The binder covers a surface of nuclear transport factor 2 from Leptospira vanthielii that is made mostly of strands, with loops and a little helix at its margins. Nonpolar side chains lie there among polar and charged ones.

Target sequence: MKIPKIAETLIQASNERDVEMYLSCFTQNAIYADIGEKETVVGKKAIEKNFREMKYEVHTEPTHIEETSDKITMKVKATGNFKGSPLHFEYQIKLQSGLIQDLKIDLI

The starting design is an 83-residue minibinder that meets this surface with its second and third helices.

Starting binder: MSKLEELFEELMKELKKEFKKEFEKVDDPEELINEMAGKFFDQVFDEVNTPRQYEQVFSLARRAIKRFEELVEELEKEKEKKQ

Predicted complex (target, then binder):
Amino acid sequence: MKIPKIAETLIQASNERDVEMYLSCFTQNAIYADIGEKETVVGKKAIEKNFREMKYEVHTEPTHIEETSDKITMKVKATGNFKGSPLHFEYQIKLQSGLIQDLKIDLI
Amino acid sequence: MSKLEELFEELMKELKKEFKKEFEKVDDPEELINEMAGKFFDQVFDEVNTPRQYEQVFSLARRAIKRFEELVEELEKEKEKKQ
Repeated sequence: MKIPKIAETLIQASNERDVEMYLSCFTQNAIYADIGEKETVVGKKAIEKNFREMKYEVHTEPTHIEETSDKITMKVKATGNFKGSPLHFEYQIKLQSGLIQDLKIDLI
Repeated sequence: MSKLEELFEELMKELKKEFKKEFEKVDDPEELINEMAGKFFDQVFDEVNTPRQYEQVFSLARRAIKRFEELVEELEKEKEKKQ
């Protein structure tokens, strides 16, 4: 499966808990929304806080990807020590200048 | 005009008032922009029920950020004139 570089970096950074690599994927005022948790944040500082406050051990692997002009739709399997593992999510990514401007995560 | 756009305009009026009040207290206007956009997003999120409404809310949040950026430019010009 061929994965766009930005999506590959995002997944790698998340799995390795590499905060600098993770934040490098986003624009300064990126919008992040987790629909199932009803969590929304704006900006790198809020995204960093959200990333650092993760309370579960989670491994994420892509299972399907579709790429259009400036959007990436990526389905992932998340395995970890949370209730109901594994869960499947859909990431909808909108890019600006090669960086993530909007990230929406929804439970499938 | 859709209900989400009406809510956007109402919230923007109130958030701009809060923005102006807080602008004099903050060192980093960009952080204030993100904070206000986040408050907007939180308040409208409960109104979203369809995939198209999610797209609208992301678009509206982006519009809110742009309006706050424009407001910062206006406030900085006014501050310089008074000094």

All structures and outcomes here are computed, with predicted complexes judged at their interface, and none is measured. Every edit is to the binder. Each variant is made from, and compared with, the best design so far, called the reference.

## Variant 1: position 62

How would predicted binding shift if the binder took on Arg62Ile?

Result: It would likely weaken sharply. In the reference, Arg62 on helix 3 hydrogen-bonds to the target's Asn29 and to the backbones of Asn29 and Gln101. It also lies against Ile31 and Gln101 and forms a salt bridge with Asp102. With isoleucine, the complex cannot be modelled with confidence. A short, nonpolar side chain offers neither the charge nor the hydrogen bonds, which suggests that this network anchors the binder.

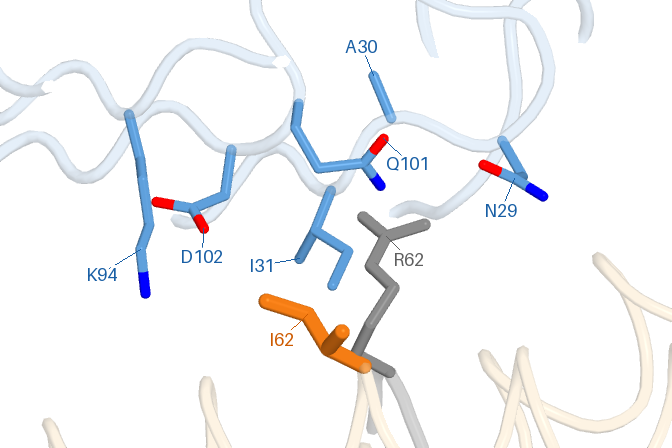
Arg62Ile is shown near the target's Asn29, Ile31, Gln101 and Asp102, with the old side chain gray, the new one orange and target residues blue. Each close-up shows one of several predicted models, with close polar atoms joined by dashes; the description keeps to bonds found in a majority of the models.

## Variant 2: positions 55 and 69

Could Glu55Ala + Glu69Ser give the binder a tighter hold on the target?

Result: No, the predicted hold is looser. On helix 3, Glu55 only grazes the target's Lys71, while Glu69 hydrogen-bonds to Asn29. Neither smaller replacement keeps a stable contact. Helix 2 also loses some packing on the target's Ala33, Val42 and Gly43, despite new contacts with Val42 from the binder's Asn34 and Ile65. Either edit could be responsible.

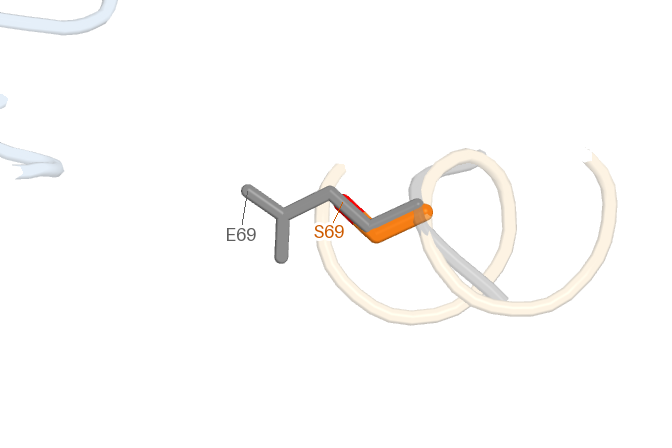
Glu69Ser is shown with the old binder overlaid on the new pose and no target residue near enough to draw.

## Variant 3: position 42

Can you say whether Asp42Lys raises predicted binding?

Result: It does, by a large margin. Asp42 on helix 2 hydrogen-bonds to the target's Thr40, whereas lysine merely brushes that residue, so direct contacts do not explain the gain. Reversing the charge may suit a stretch of target that includes the acidic Glu39, although no salt bridge appears. This variant becomes the reference.

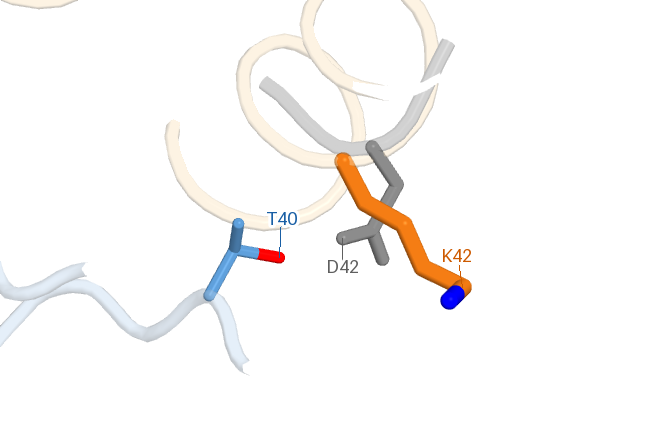
Asp42Lys is shown beside the target's Thr40.

## Variant 4: position 42

Is the Lys42Met variant predicted to bind the target more strongly?

Result: No, it appears to bind much more weakly. Methionine skims the target's Thr40 just as lysine does, but packing is lost elsewhere: the binder's Phe41 leaves Val42, Phe58 leaves Leu103 and Ile65 leaves Ile31. Since lysine outperforms both an acid and a neutral chain of similar length, its positive charge is probably what helps. Lys42 stays.

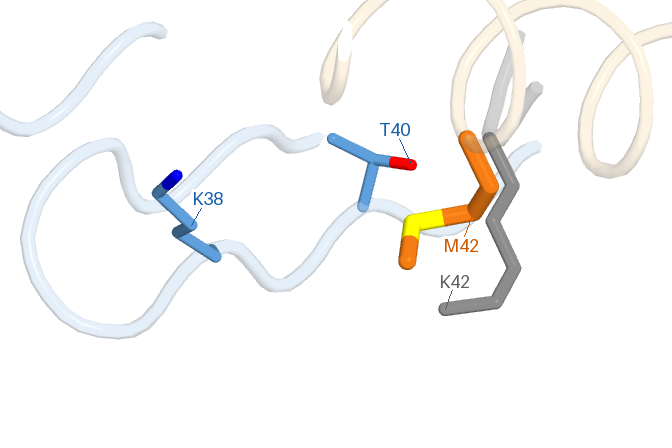
Lys42Met is shown with the target's Lys38 and Thr40.

## Variant 5: positions 31 and 55

What would happen to predicted binding with Glu31Tyr + Glu55Leu?

Result: It would likely weaken. Tyrosine on helix 2 rests against the target's Lys45, as Glu31 does. In the present reference, Glu55 forms a salt bridge with the target's Lys104, and leucine trades this for a glancing contact with Gln92. The lost charge pair is a plausible cause, but both edits remove an acid near a target lysine.

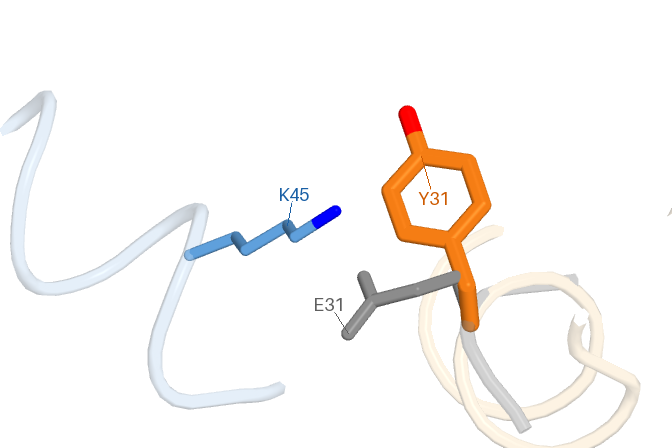
Glu31Tyr is shown next to the target's Lys45.

## Variant 6: positions 34 and 55

Could Asn34Gln + Glu55Thr tighten the binder's grip?

Result: No, the modelled grip loosens. Asn34 on helix 2 hydrogen-bonds to the backbone of the target's Gln28 and sits against Asn29, Val42 and Gly43. The longer glutamine keeps that bond and adds one to Asn29, but gives up Val42. Threonine loses the Lys104 salt bridge, and the binder's Glu31 slips off Lys45. The added hydrogen bond apparently cannot offset these losses.

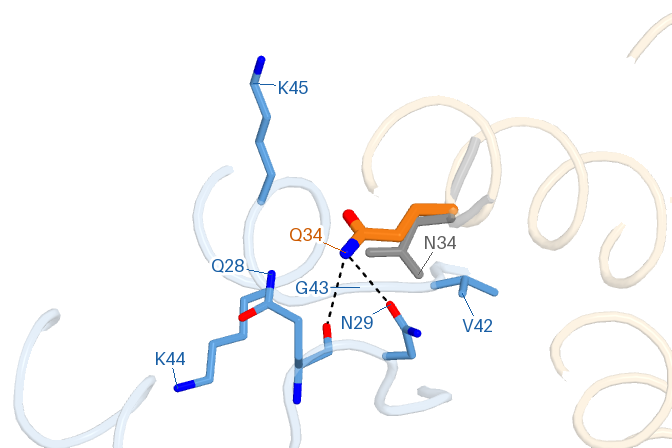
Asn34Gln is shown among the target's Gln28, Asn29, Val42 and Gly43.

## Variant 7: position 31

Does Glu31Asp raise predicted binding?

Result: It doesn't; computed binding is essentially flat. Aspartate keeps the contact with the target's Lys45 and adds a salt bridge to it. Charge pairs exposed to water often contribute little, which may be the case here. The reference keeps Glu31.

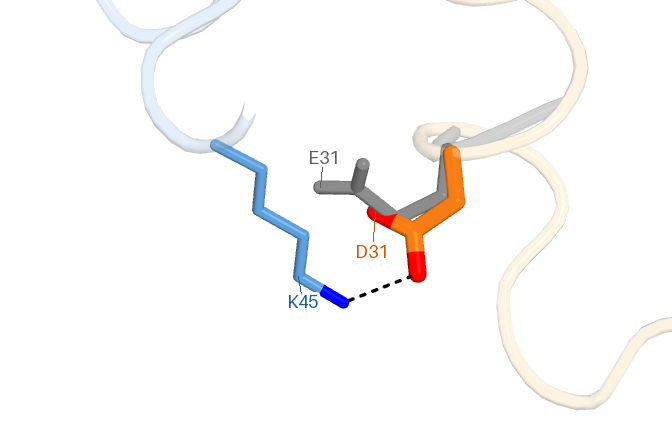
Glu31Asp is shown beside the target's Lys45.

## Variant 8: positions 58 and 62

Is the Phe58Tyr + Arg62Glu variant expected to bind more strongly?

Result: No, it appears to bind far more weakly. In the reference, Phe58 on helix 3 lies across the target's Ile31, Ala33, Asp102, Leu103 and Lys104, one turn from Arg62. The variant yields no reliable arrangement of the complex. Glutamate would set a negative charge where arginine pairs with Asp102. Losing arginine could be enough, as Arg62Ile suggests, but tyrosine's share is unknown.

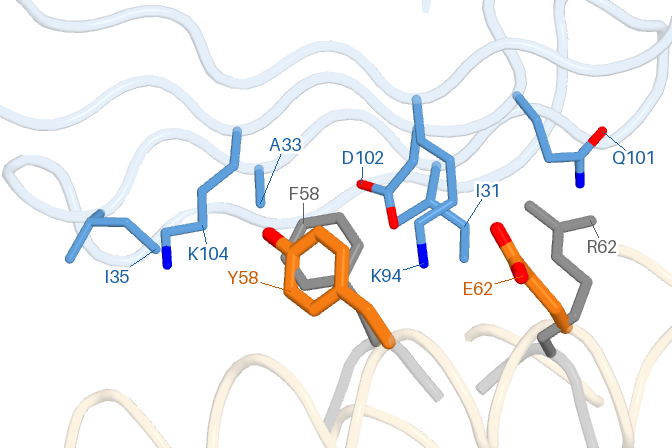
Phe58Tyr + Arg62Glu is shown near the target's Ile31, Ala33, Gln101, Asp102 and Lys104.

## Variant 9: positions 54 and 58

How would predicted binding respond to Tyr54Leu + Phe58Tyr?

Result: It would likely fall steeply. Tyr54 on helix 3 covers the target's Ile35, while leucine meets Lys104 instead. Tyr58 retains most of phenylalanine's contacts, but swaps packing on Leu103 for a hydrogen bond to its backbone. Uncovering Ile35 may be costly, as may bringing a hydroxyl into a largely nonpolar contact; this pair cannot separate the two.

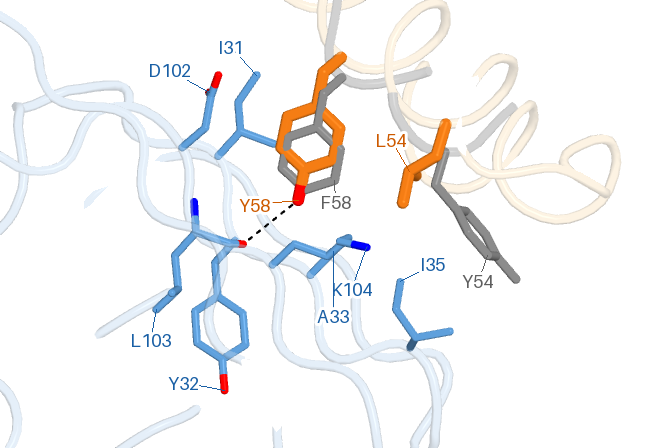
Tyr54Leu + Phe58Tyr is shown with the target's Ile31, Ala33, Ile35, Leu103 and Lys104.

## Variant 10: positions 34 and 41

Could Asn34Ser + Phe41Asn give the binder a firmer hold?

Result: No, a looser hold is predicted. Serine loses the hydrogen bond to the target's Gln28 backbone and only brushes the surrounding residues. Phe41 on helix 2 spans the target's Ile31, Ala33, Thr40 and Val42, whereas asparagine offers just a hydrogen bond to Thr40. The binder's Ala37 and Ile65 also lose their packing. Contact thins at both edited sites, so neither can be singled out.

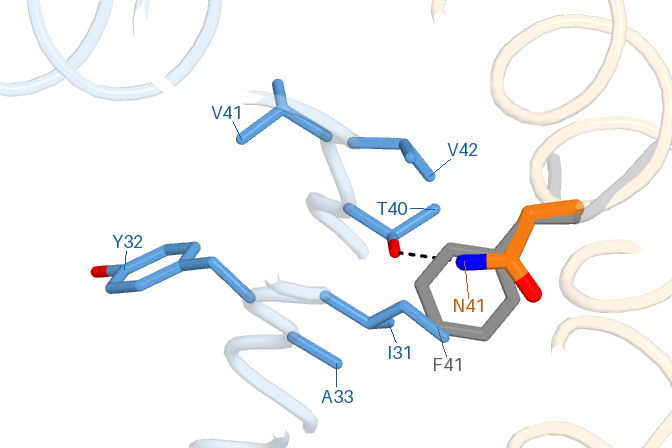
Phe41Asn is shown with the target's Ile31, Ala33, Thr40 and Val42.

## Variant 11: positions 31 and 45

Would you say that Glu31Ile + Phe45Tyr raises predicted binding?

Result: It doesn't; it lowers it greatly. Isoleucine loses the contact with the target's Lys45. Phe45 on helix 2 sits on the target's Ile35, Lys38 and Thr40, but tyrosine keeps only Ile35 and reaches Lys104. The whole binder shifts, rearranging its contacts around the target's Val42 and pairing Glu55 with Lys71. The new pose seems a poorer fit, whichever edit drives it.

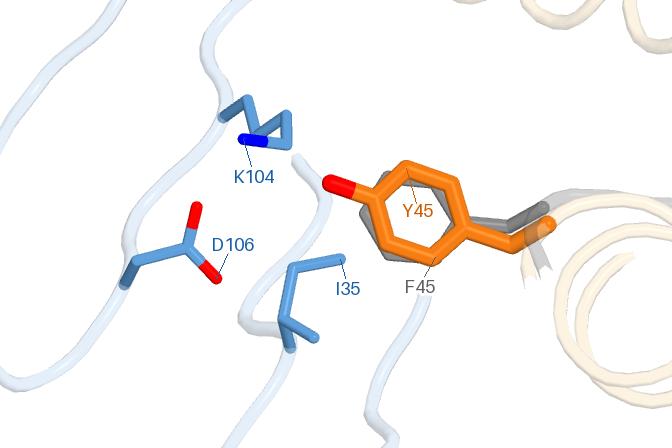
Phe45Tyr is shown near the target's Ile35, Lys104 and Asp106, with the old binder overlaid on the new pose.

## Variant 12: positions 41 and 45

Is the Phe41Ala + Phe45Met variant predicted to bind more strongly?

Result: Yes, it appears to bind more strongly. Alanine keeps only the target's Thr40 from Phe41's contacts, and the binder's Ile65 comes away from Ile31. Met45 gives up the target's Ile35 but stays against Lys38 and Thr40, and its backbone now hydrogen-bonds to Lys38. Replacing two bulky rings may let helix 2 settle better along this strand. Both edits enter the reference, with the credit undivided.

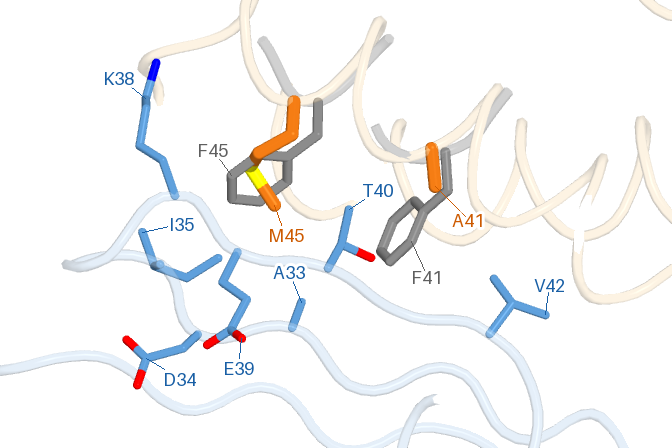
Phe41Ala + Phe45Met is shown with the target's Ala33, Ile35, Lys38, Thr40 and Val42.

## Variant 13: positions 48 and 69

How would predicted binding shift with Val48Ala + Glu69Gln?

Result: It would probably strengthen. Position 48, in the loop after helix 2, makes a backbone hydrogen bond to the target's Lys38 with either side chain. Glu69 has no stable contact in this reference, and glutamine lightly touches the target's Asn29. That asparagine gains a hydrogen bond from the binder's Asn34 and packing from Ile65, but loses a bond from Arg62. These small exchanges do not clearly explain the gain. Both edits are carried forward.

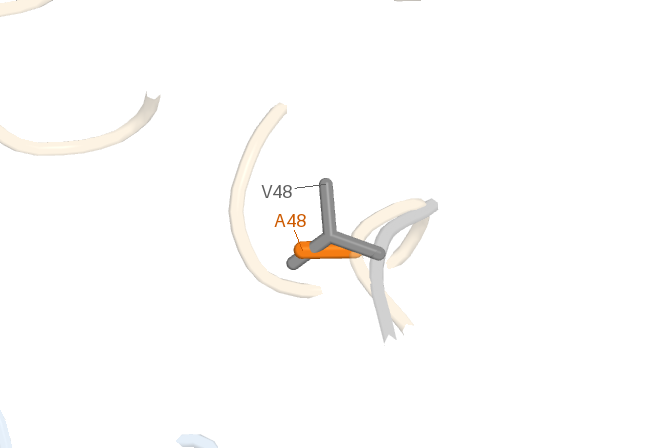
Val48Ala is shown, with no target residue close enough to draw.

## Variant 14: position 58

Could Phe58Ile give the binder a tighter hold?

Result: No, the predicted hold stays similar. Isoleucine still meets the target's Ile31, Ala33, Asp102 and Lys104, missing only Leu103. This site seems to accept nonpolar bulk without requiring an aromatic ring. The reference keeps Phe58.

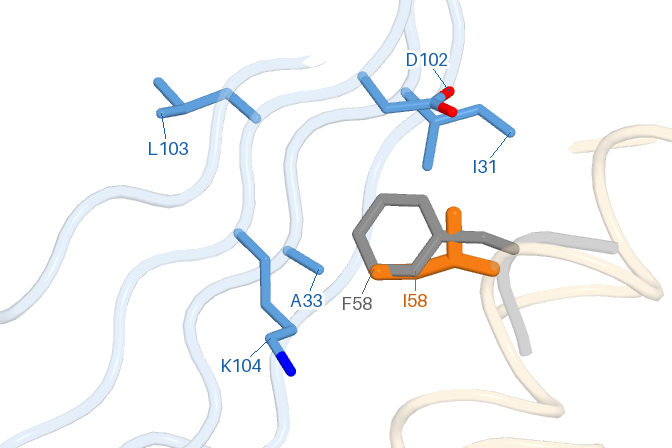
Phe58Ile is shown against the target's Ile31, Ala33, Asp102, Leu103 and Lys104.

## Variant 15: positions 9 and 34

Can you say whether Glu9Asp + Asn34Asp raises predicted binding?

Result: It doesn't; computed binding stays about level. Position 9, on helix 1, has no lasting contact with the target either way. Asp34 hydrogen-bonds to the target's Gln28 and Asn29 and stays against Gly43, but loses Val42. The binder's Glu31 gains a salt bridge with Lys45. Aspartate's close match in shape to asparagine may be why so little changes, and the reference stands.

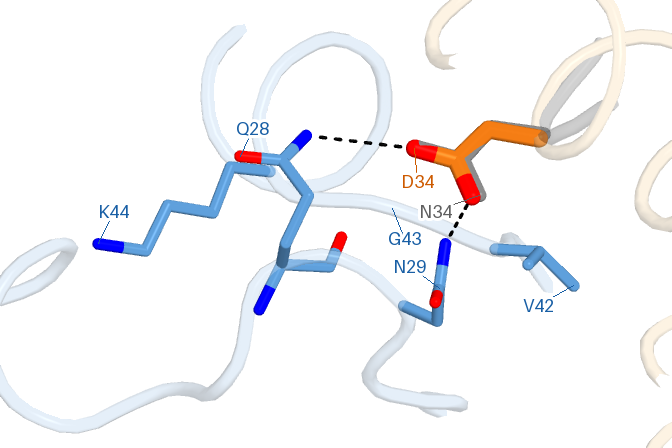
Asn34Asp is shown with the target's Gln28, Asn29, Val42 and Gly43.

## Variant 16: positions 34 and 55

Is the Asn34Asp + Glu55Asp variant expected to bind more strongly?

Result: No, it appears comparable. Asp34 again bonds to the target's Gln28 and Asn29, this time keeping both Val42 and Gly43, and the binder's Glu31 again pairs with Lys45. Asp55 preserves the salt bridge to the target's Lys104. Every variant that removes the acid at 55 fares worse, so charge may matter more than length, though each of those carries another edit. The reference is unchanged.

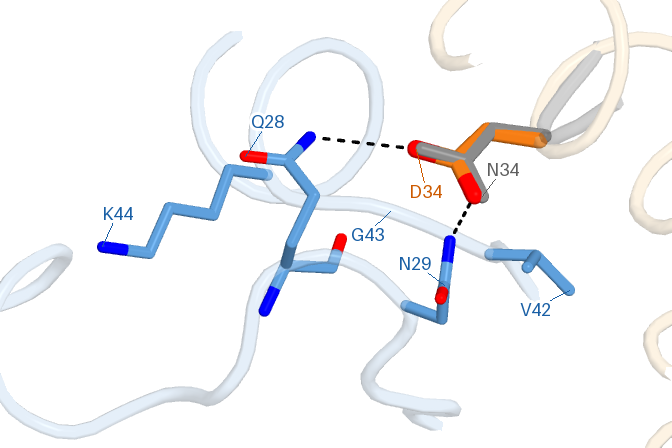
Asn34Asp is shown amid the target's Gln28, Asn29, Val42, Gly43 and Lys44.

## Variant 17: position 45

What would happen to predicted binding if the binder took on Met45Asn?

Result: It would likely weaken sharply. Asparagine only grazes the target's Lys38, Glu39 and Thr40, losing methionine's packing and backbone hydrogen bond. The binder's Ala48 also loses its bond to Lys38 and Phe58 leaves Leu103, although Tyr54 now touches Lys38. A long, nonpolar side chain seems to hold this end of helix 2 in place as a short, polar one cannot.

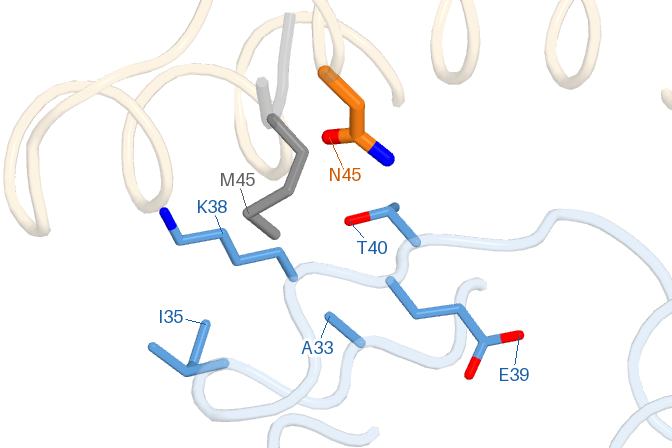
Met45Asn is shown with the target's Ile35, Lys38, Glu39 and Thr40.

## The final design

The best design is variant 13, which carries Phe41Ala + Asp42Lys + Phe45Met + Val48Ala + Glu69Gln. It is predicted to bind far more strongly than the start, and its interface is modelled with confidence.

Final binder: MSKLEELFEELMKELKKEFKKEFEKVDDPEELINEMAGKFAKQVMDEANTPRQYEQVFSLARRAIKRFQELVEELEKEKEKKQ

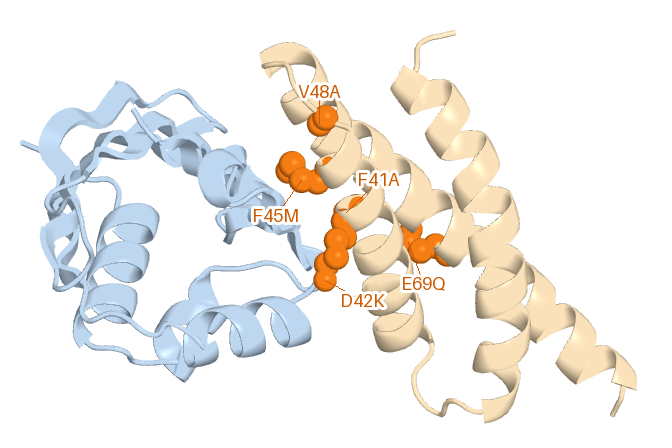
The whole final complex is shown with the target pale blue, the binder pale orange and the side chains that differ from the start as orange spheres.

## What this target wants

On helix 3, the predictions favor arginine at 62, bridging to the target's Asp102 and bonding to the backbones of Asn29 and Gln101. Beside it they favor phenylalanine or isoleucine at 58, over the target's Ile31 and Ala33. Evidence from paired edits also supports Tyr54 on the target's Ile35 and an acid at 55 facing Lys104.

On helix 2, they favor lysine at 42, despite its slight direct contact, and methionine at 45 along the target's Lys38 and Thr40, together with alanine at 41. In that design the backbones of the binder's Met45, Asp46 and Ala48 all bond to Lys38. Asparagine or aspartate suits position 34, by the target's Gln28 and Asn29, and either acid serves at 31. Ala48 and Gln69 are favored as a pair.

The predictions argue against replacing Arg62, placing aspartate or methionine at 42, or putting asparagine at 45. Tyrosine at 45 or 58 deserves caution, though each appears only alongside another edit. An extra hydrogen bond or salt bridge is not enough in itself to improve predicted binding to this surface.